Reading a nanobody interface on a Bacillaceae sigma factor

The target is a Bacillaceae sigma factor, possibly just one domain of it: MKGPNHKLIQKAIKGNKKAFEQLIMKHHEQMYRTAFLYVRNKEDALDIVQEATYQALVSIHTLKNPEYFMTWFTKIIIRCSGQVIEKRKMLCR

The starting design is a 115-residue nanobody: QVQLQESGGGLVQAGGSLRLSCAVSGIDASLVGMYWYRQAPGKQRELVAIIMIFGGTEYADSAKGRFTISRDNTKNTVYLQMDNLKPEDTAVYYCNAKRRLINYWGQGTQVTVSS

Backbone model:
Amino acid sequence: MKGPNHKLIQKAIKGNKKAFEQLIMKHHEQMYRTAFLYVRNKEDALDIVQEATYQALVSIHTLKNPEYFMTWFTKIIIRCSGQVIEKRKMLCR
Amino acid sequence: QVQLQESGGGLVQAGGSLRLSCAVSGIDASLVGMYWYRQAPGKQRELVAIIMIFGGTEYADSAKGRFTISRDNTKNTVYLQMDNLKPEDTAVYYCNAKRRLINYWGQGTQVTVSS
Repeated sequence: MKGPNHKLIQKAIKGNKKAFEQLIMKHHEQMYRTAFLYVRNKEDALDIVQEATYQALVSIHTLKNPEYFMTWFTKIIIRCSGQVIEKRKMLCR
Repeated sequence: QVQLQESGGGLVQAGGSLRLSCAVSGIDASLVGMYWYRQAPGKQRELVAIIMIFGGTEYADSAKGRFTISRDNTKNTVYLQMDNLKPEDTAVYYCNAKRRLINYWGQGTQVTVSS
């Protein structure tokens, strides 16, 4: 069963930048909340959202099944969150 | 190599307006978060405004309703429109880009608001 965003995700996978923008704007607040759970800091969470959006833009063409978009994107956010946490540990030393 | 160059600062009377520009080279300004910070003498640098990848914006409380951040992707340039300026807005304004937790900074442009 295809979700309501299936065609939008397919367009984004094929390189349609406006489709990708619409998709990101639909999920922007959830992305922020996910990042905030990891870093507990507004500015860091916004930085993570921006980096994760870039990583998603350059790699969405590798997403094989549009139905996995949210799981795939959440994994990118978690990875970027981990990078911020590790960098903060280095700077605080 | 990434370079940011601010311009548009100057002296203005309270209540006046200025438009700052940040010319970006070496990186696509539409693909990174872009920020305006300011630093008054003797104070720490503070965030003023953010424009996110694909257009979302956030503002410091001191800037809300008076300042507008925008981006012209065809010129690879970010703007800060500053209206109803107050003496408290006097500072050096810095353009900032962040990518992979690396900060790129311009040299800053002075804004002086006289009473």

All structures and binding effects here are computed predictions, not measurements. Residues are numbered sequentially along each chain, not by an antibody scheme.

The nanobody sits against the target's helices. In CDR1, L31 touches target Y54, and Y35 hydrogen-bonds to target D47 and Q50. In CDR2, M52 meets target H28 and Q50, while I53 lies against target Q50, T53 and Y54. CDR3 adds a salt bridge from K98 to target D47 and reaches target E51, Y54, Q83, V84 and K87. Every mutation is made in the binder and compared with the working design, the best so far.

Step 1. If I53→Y is tested, it should come out behind the working design. Isoleucine rests against target Q50, T53 and Y54, with a backbone hydrogen bond to Q50. Tyrosine keeps T53 and reaches L57 but gives up Q50 and Y54, suggesting that its rigid ring fits poorly. I53 stays.

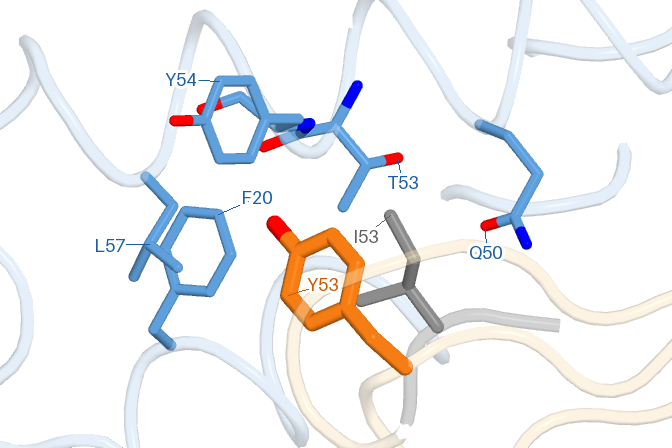
I53→Y near target Q50, T53, Y54 and L57, with the old side chain gray, the new one orange and target residues blue. Here and below, any dashes link polar atoms that lie close in one sampled model; a bond that most other predictions lack is treated as absent in the text.

Step 2. For I53→Q, the predicted verdict is an impaired binder. The variant cannot be placed reliably, so there are no new contacts to read. A polar amide may be a poor substitute for hydrocarbon against target T53 and Y54. The mutation is dropped.

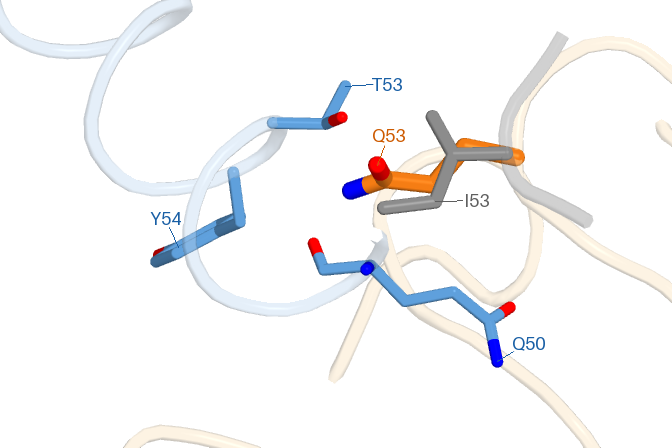
I53→Q with target Q50, T53 and Y54.

Step 3. With L101→T, the modelled grip is no tighter or looser than before. Leucine touches target Q83, V84 and K87; threonine keeps only K87, including the backbone hydrogen bond. Binder I50 and I51 gain contacts, which may compensate, or the leucine side chain may simply contribute little. L101 stays.

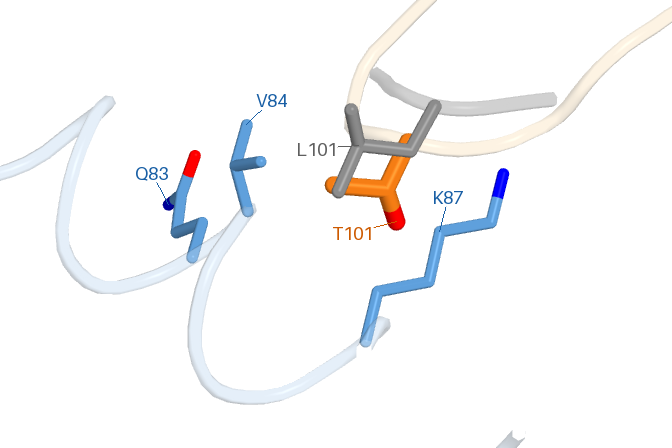
L101→T with target Q83, V84 and K87.

Step 4. The takeaway for L31→D with R100→G is that predicted binding holds steady. Position 31 trades contact with target Y54 for a salt bridge to target K17, while position 100 loses its backbone hydrogen bond to target E51. A gain and a loss could be cancelling, but the pair cannot be separated. Neither is kept.

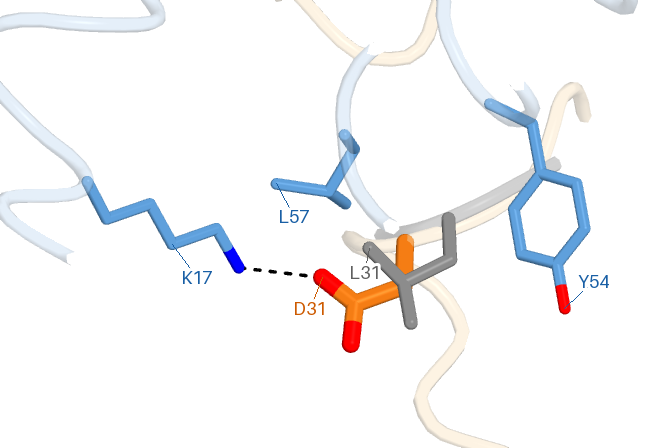
L31→D with target K17, Y54 and L57.

Step 5. Variant Y35→W shows a predicted gain in affinity. Tyrosine's hydrogen bonds to target D47 and Q50 give way to a broad ring lying against target E43, L46 and D47. Binder I50 also reaches L46, though binder K98 loses its salt bridge. Covering the hydrophobic L46 plausibly outweighs the lost polar bonds. W35 joins the working design.

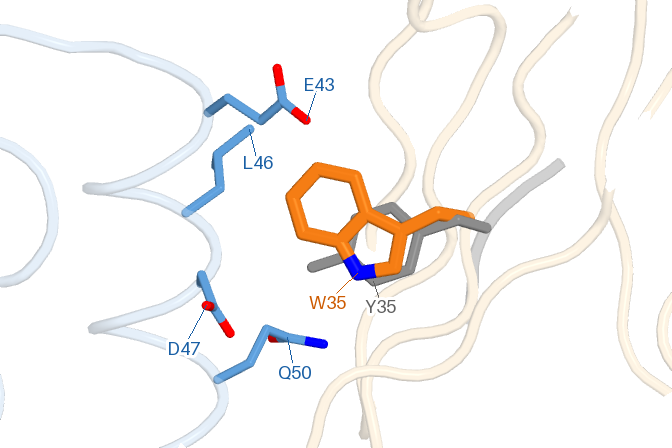
Y35→W with target E43, L46, D47 and Q50.

Step 6. Combining W35→Y and M52→K should leave the variant trailing the working design. Tyrosine recovers a hydrogen bond to target D47 but surrenders tryptophan's packing. Lysine keeps methionine's contact with target Q50 and adds a hydrogen bond to target H28. Undoing step 5 could explain the loss by itself, so lysine's effect remains unclear. Both are dropped.

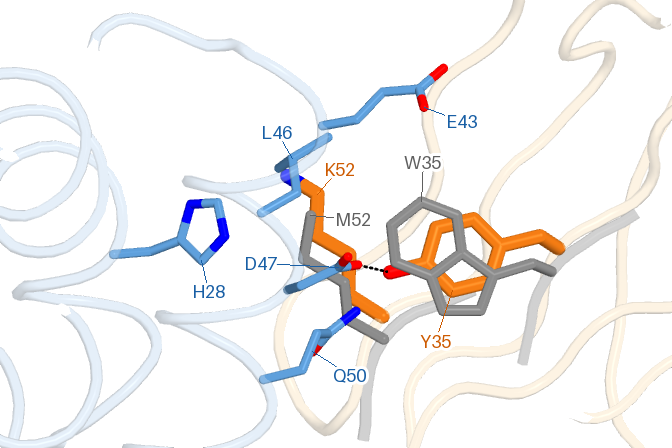
M52→K and W35→Y with target H28, E43, L46, D47 and Q50.

Step 7. The computed verdict on I53→M with R100→N is an improved binder. Methionine retains contact with target T53 and Y54 and makes a backbone hydrogen bond to target Q50, which isoleucine lacks in the working design. Asparagine preserves arginine's backbone bond to target E51, and binder M52 gains target V49. A flexible hydrophobic chain may help the loop settle, but neither mutation can be credited alone. Both are carried forward.

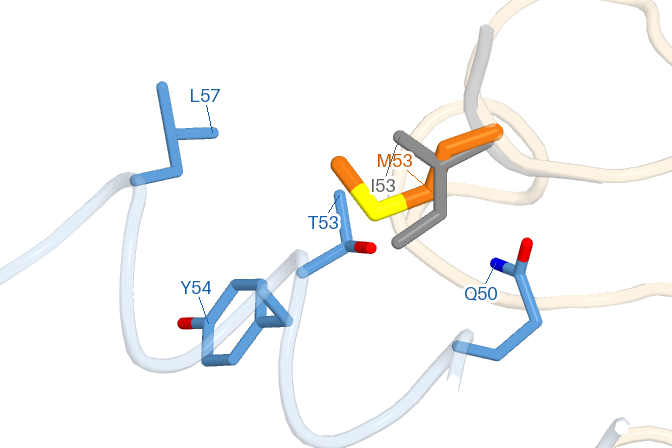
I53→M with target Q50, T53, Y54 and L57.

Step 8. The M52→F variant is predicted to grip more tightly. Phenylalanine keeps methionine's contacts with target L46, V49 and Q50 and lets go of H28. The larger change is next door, where binder F54 leaves target F20 and gains M25, H28 and V49. The new ring may work partly by positioning its neighbor. F52 is kept.

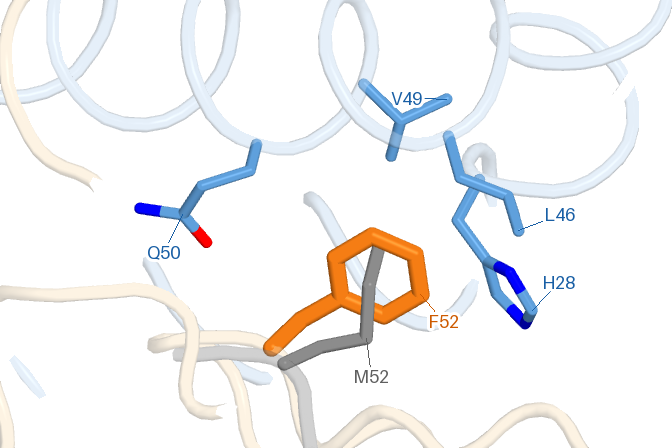
M52→F with target H28, L46, V49 and Q50.

Step 9. With G55→M, expected binding deteriorates. Glycine only grazes target M25, whereas methionine reaches target I24, H28 and V49. However, binder F52 loses V49, binder M53 loses its packing against target Q50, and binder F54 loses M25. The added side chain seems to compete with well-placed neighbors, so G55 stays.

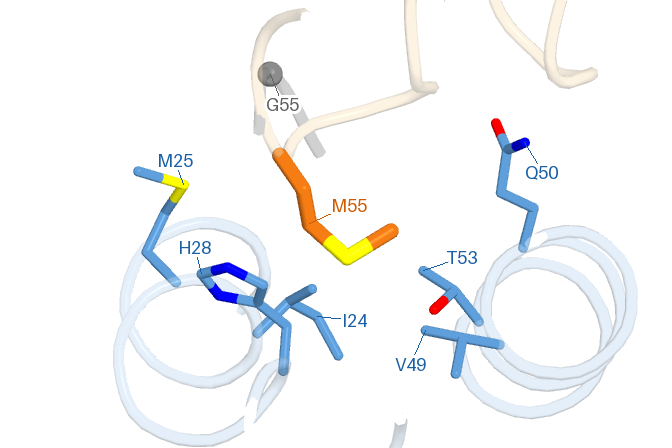
G55→M with target I24, M25, H28, V49 and Q50.

Step 10. Variant M53→A brings a large predicted loss in affinity. Methionine now spans target Q50, T53, Y54 and L57; alanine scarcely reaches the first two, and the backbone bond to Q50 disappears. Binder F54 also loses target V49 and T53. A methyl group is apparently too small to fill this site. M53 stays.

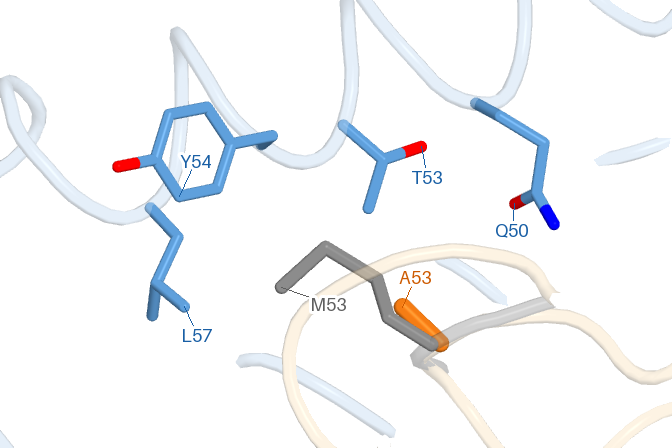
M53→A with target Q50, T53, Y54 and L57.

Step 11. If M53→D is tested, it should fall far behind the working design. Aspartate touches target Q50 and T53 but loses Y54, L57 and the backbone bond. It is short and also costly to strip of water, both likely drawbacks on this largely nonpolar patch. The mutation is dropped.

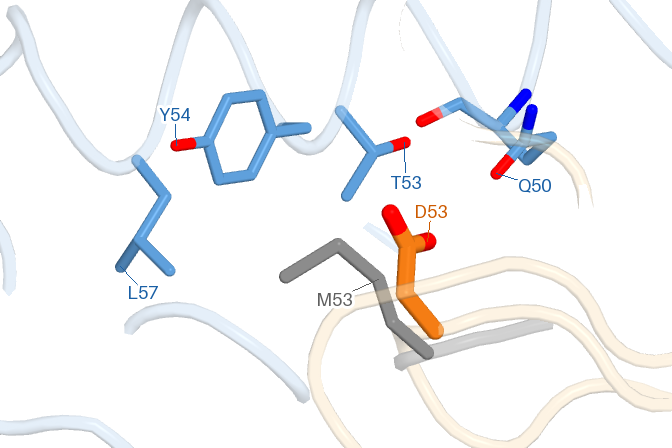
M53→D with target Q50, T53, Y54 and L57.

Step 12. For F52→I, the prediction is an impaired binder. Isoleucine meets the same target residues, L46, V49 and Q50, so its own contacts do not explain the result. Binder F54, though, returns to target F20 and loses M25, H28 and V49. This mirrors step 8 and supports the idea that the two rings cooperate. F52 stays.

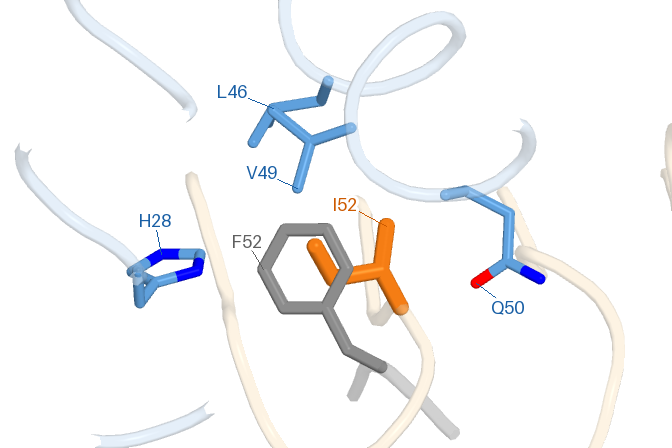
F52→I with target H28, L46, V49 and Q50.

Step 13. With F54→R, the modelled grip is much looser. Phenylalanine nestles among target E21, I24, M25, H28, V49 and T53, while the arginine variant yields no trustworthy arrangement. Although E21 offers an opposite charge, this pocket probably depends on hydrophobic burial. F54 is retained.

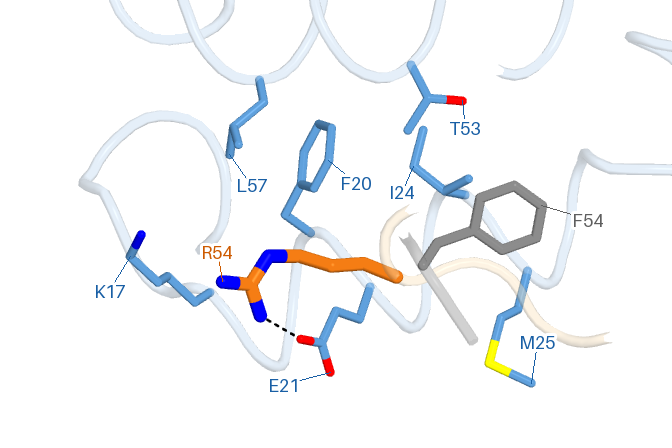
F54→R with target E21, I24, M25 and T53.

Step 14. The takeaway for L31→S is that predicted binding improves. Leucine only skims target K17, Q50, Y54 and L57, and serine only skims Y54. Elsewhere, binder L47 and I50 gain target E43 and L46 respectively, while binder W35 and Y37 lose E43. These contacts offer no clear explanation; perhaps a small polar residue suits a position with so little burial. S31 enters the working design.

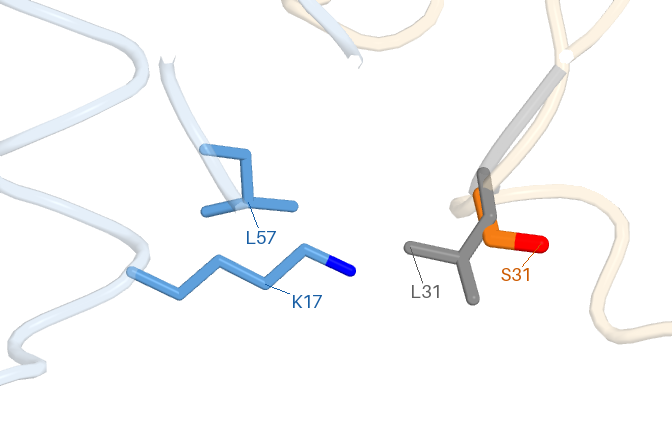
L31→S with target K17 and L57.

Step 15. Variant G33→S shows a large computed loss in affinity. Serine presses against target Q50, which glycine hardly reaches. Despite some new packing elsewhere, polar links break from binder S30 to target K17, binder K98 to target D47, and binder N100 to target Q55. Even a small side chain may shift how the loops sit, so G33 stays.

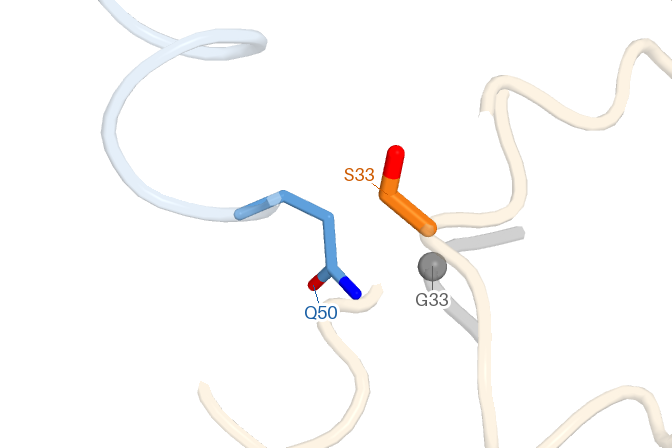
G33→S with target Q50.

Step 16. L101→G should come out level with the working design. Leucine touches target E51 and Q83 and makes backbone hydrogen bonds to E51 and K87, whereas glycine is left only loosely near E51 and K87. Contacts elsewhere reshuffle in both directions. Together with step 3, this suggests that the position contributes little. L101 stays.

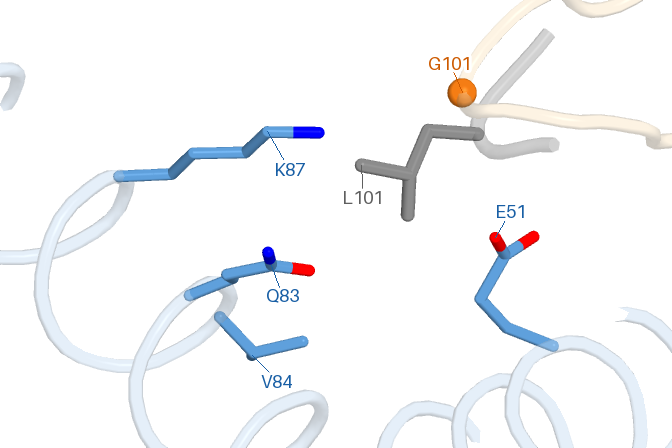
L101→G with target E51, Q83, V84 and K87.

The best design overall comes from step 14 and carries L31→S, Y35→W, M52→F, I53→M and R100→N. It is predicted to bind far better than the start, with a confidently modelled interface.

Its sequence is: QVQLQESGGGLVQAGGSLRLSCAVSGIDASSVGMWWYRQAPGKQRELVAIIFMFGGTEYADSAKGRFTISRDNTKNTVYLQMDNLKPEDTAVYYCNAKRNLINYWGQGTQVTVSS

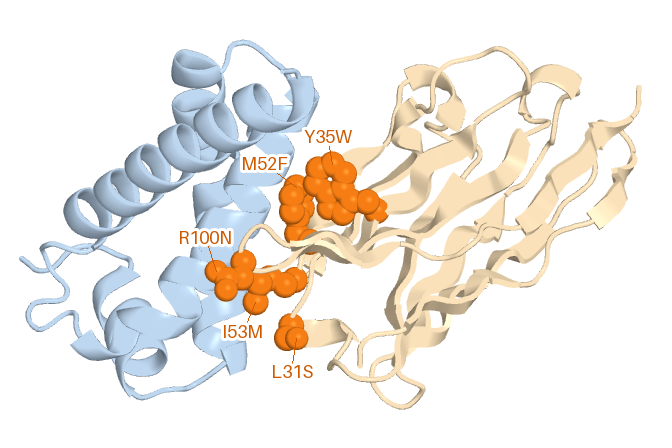
The final complex, with the target pale blue, the binder pale orange and side chains that differ from the start as orange spheres.

The predictions favor a hydrophobic core built on binder positions 52 to 54. Position 52 does best with an aromatic ring over target L46 and V49. Position 53 suits a long, flexible hydrophobic chain across target Q50, T53, Y54 and L57, and position 54 suits phenylalanine among target I24, M25, H28 and V49. Beside them, tryptophan at binder 35 covers target L46 and D47.

Around that core, the favored design keeps polar links from binder S30, K98 and N100 to target K17, D47 and Q55 respectively, although their individual worth is untested. Serine is preferred to leucine at binder 31, and binder 101 tolerates smaller residues. The predictions argue against tiny, polar or bulky aromatic residues at binder 53, arginine at 54, and side chains that crowd the space left by the glycines at 33 and 55.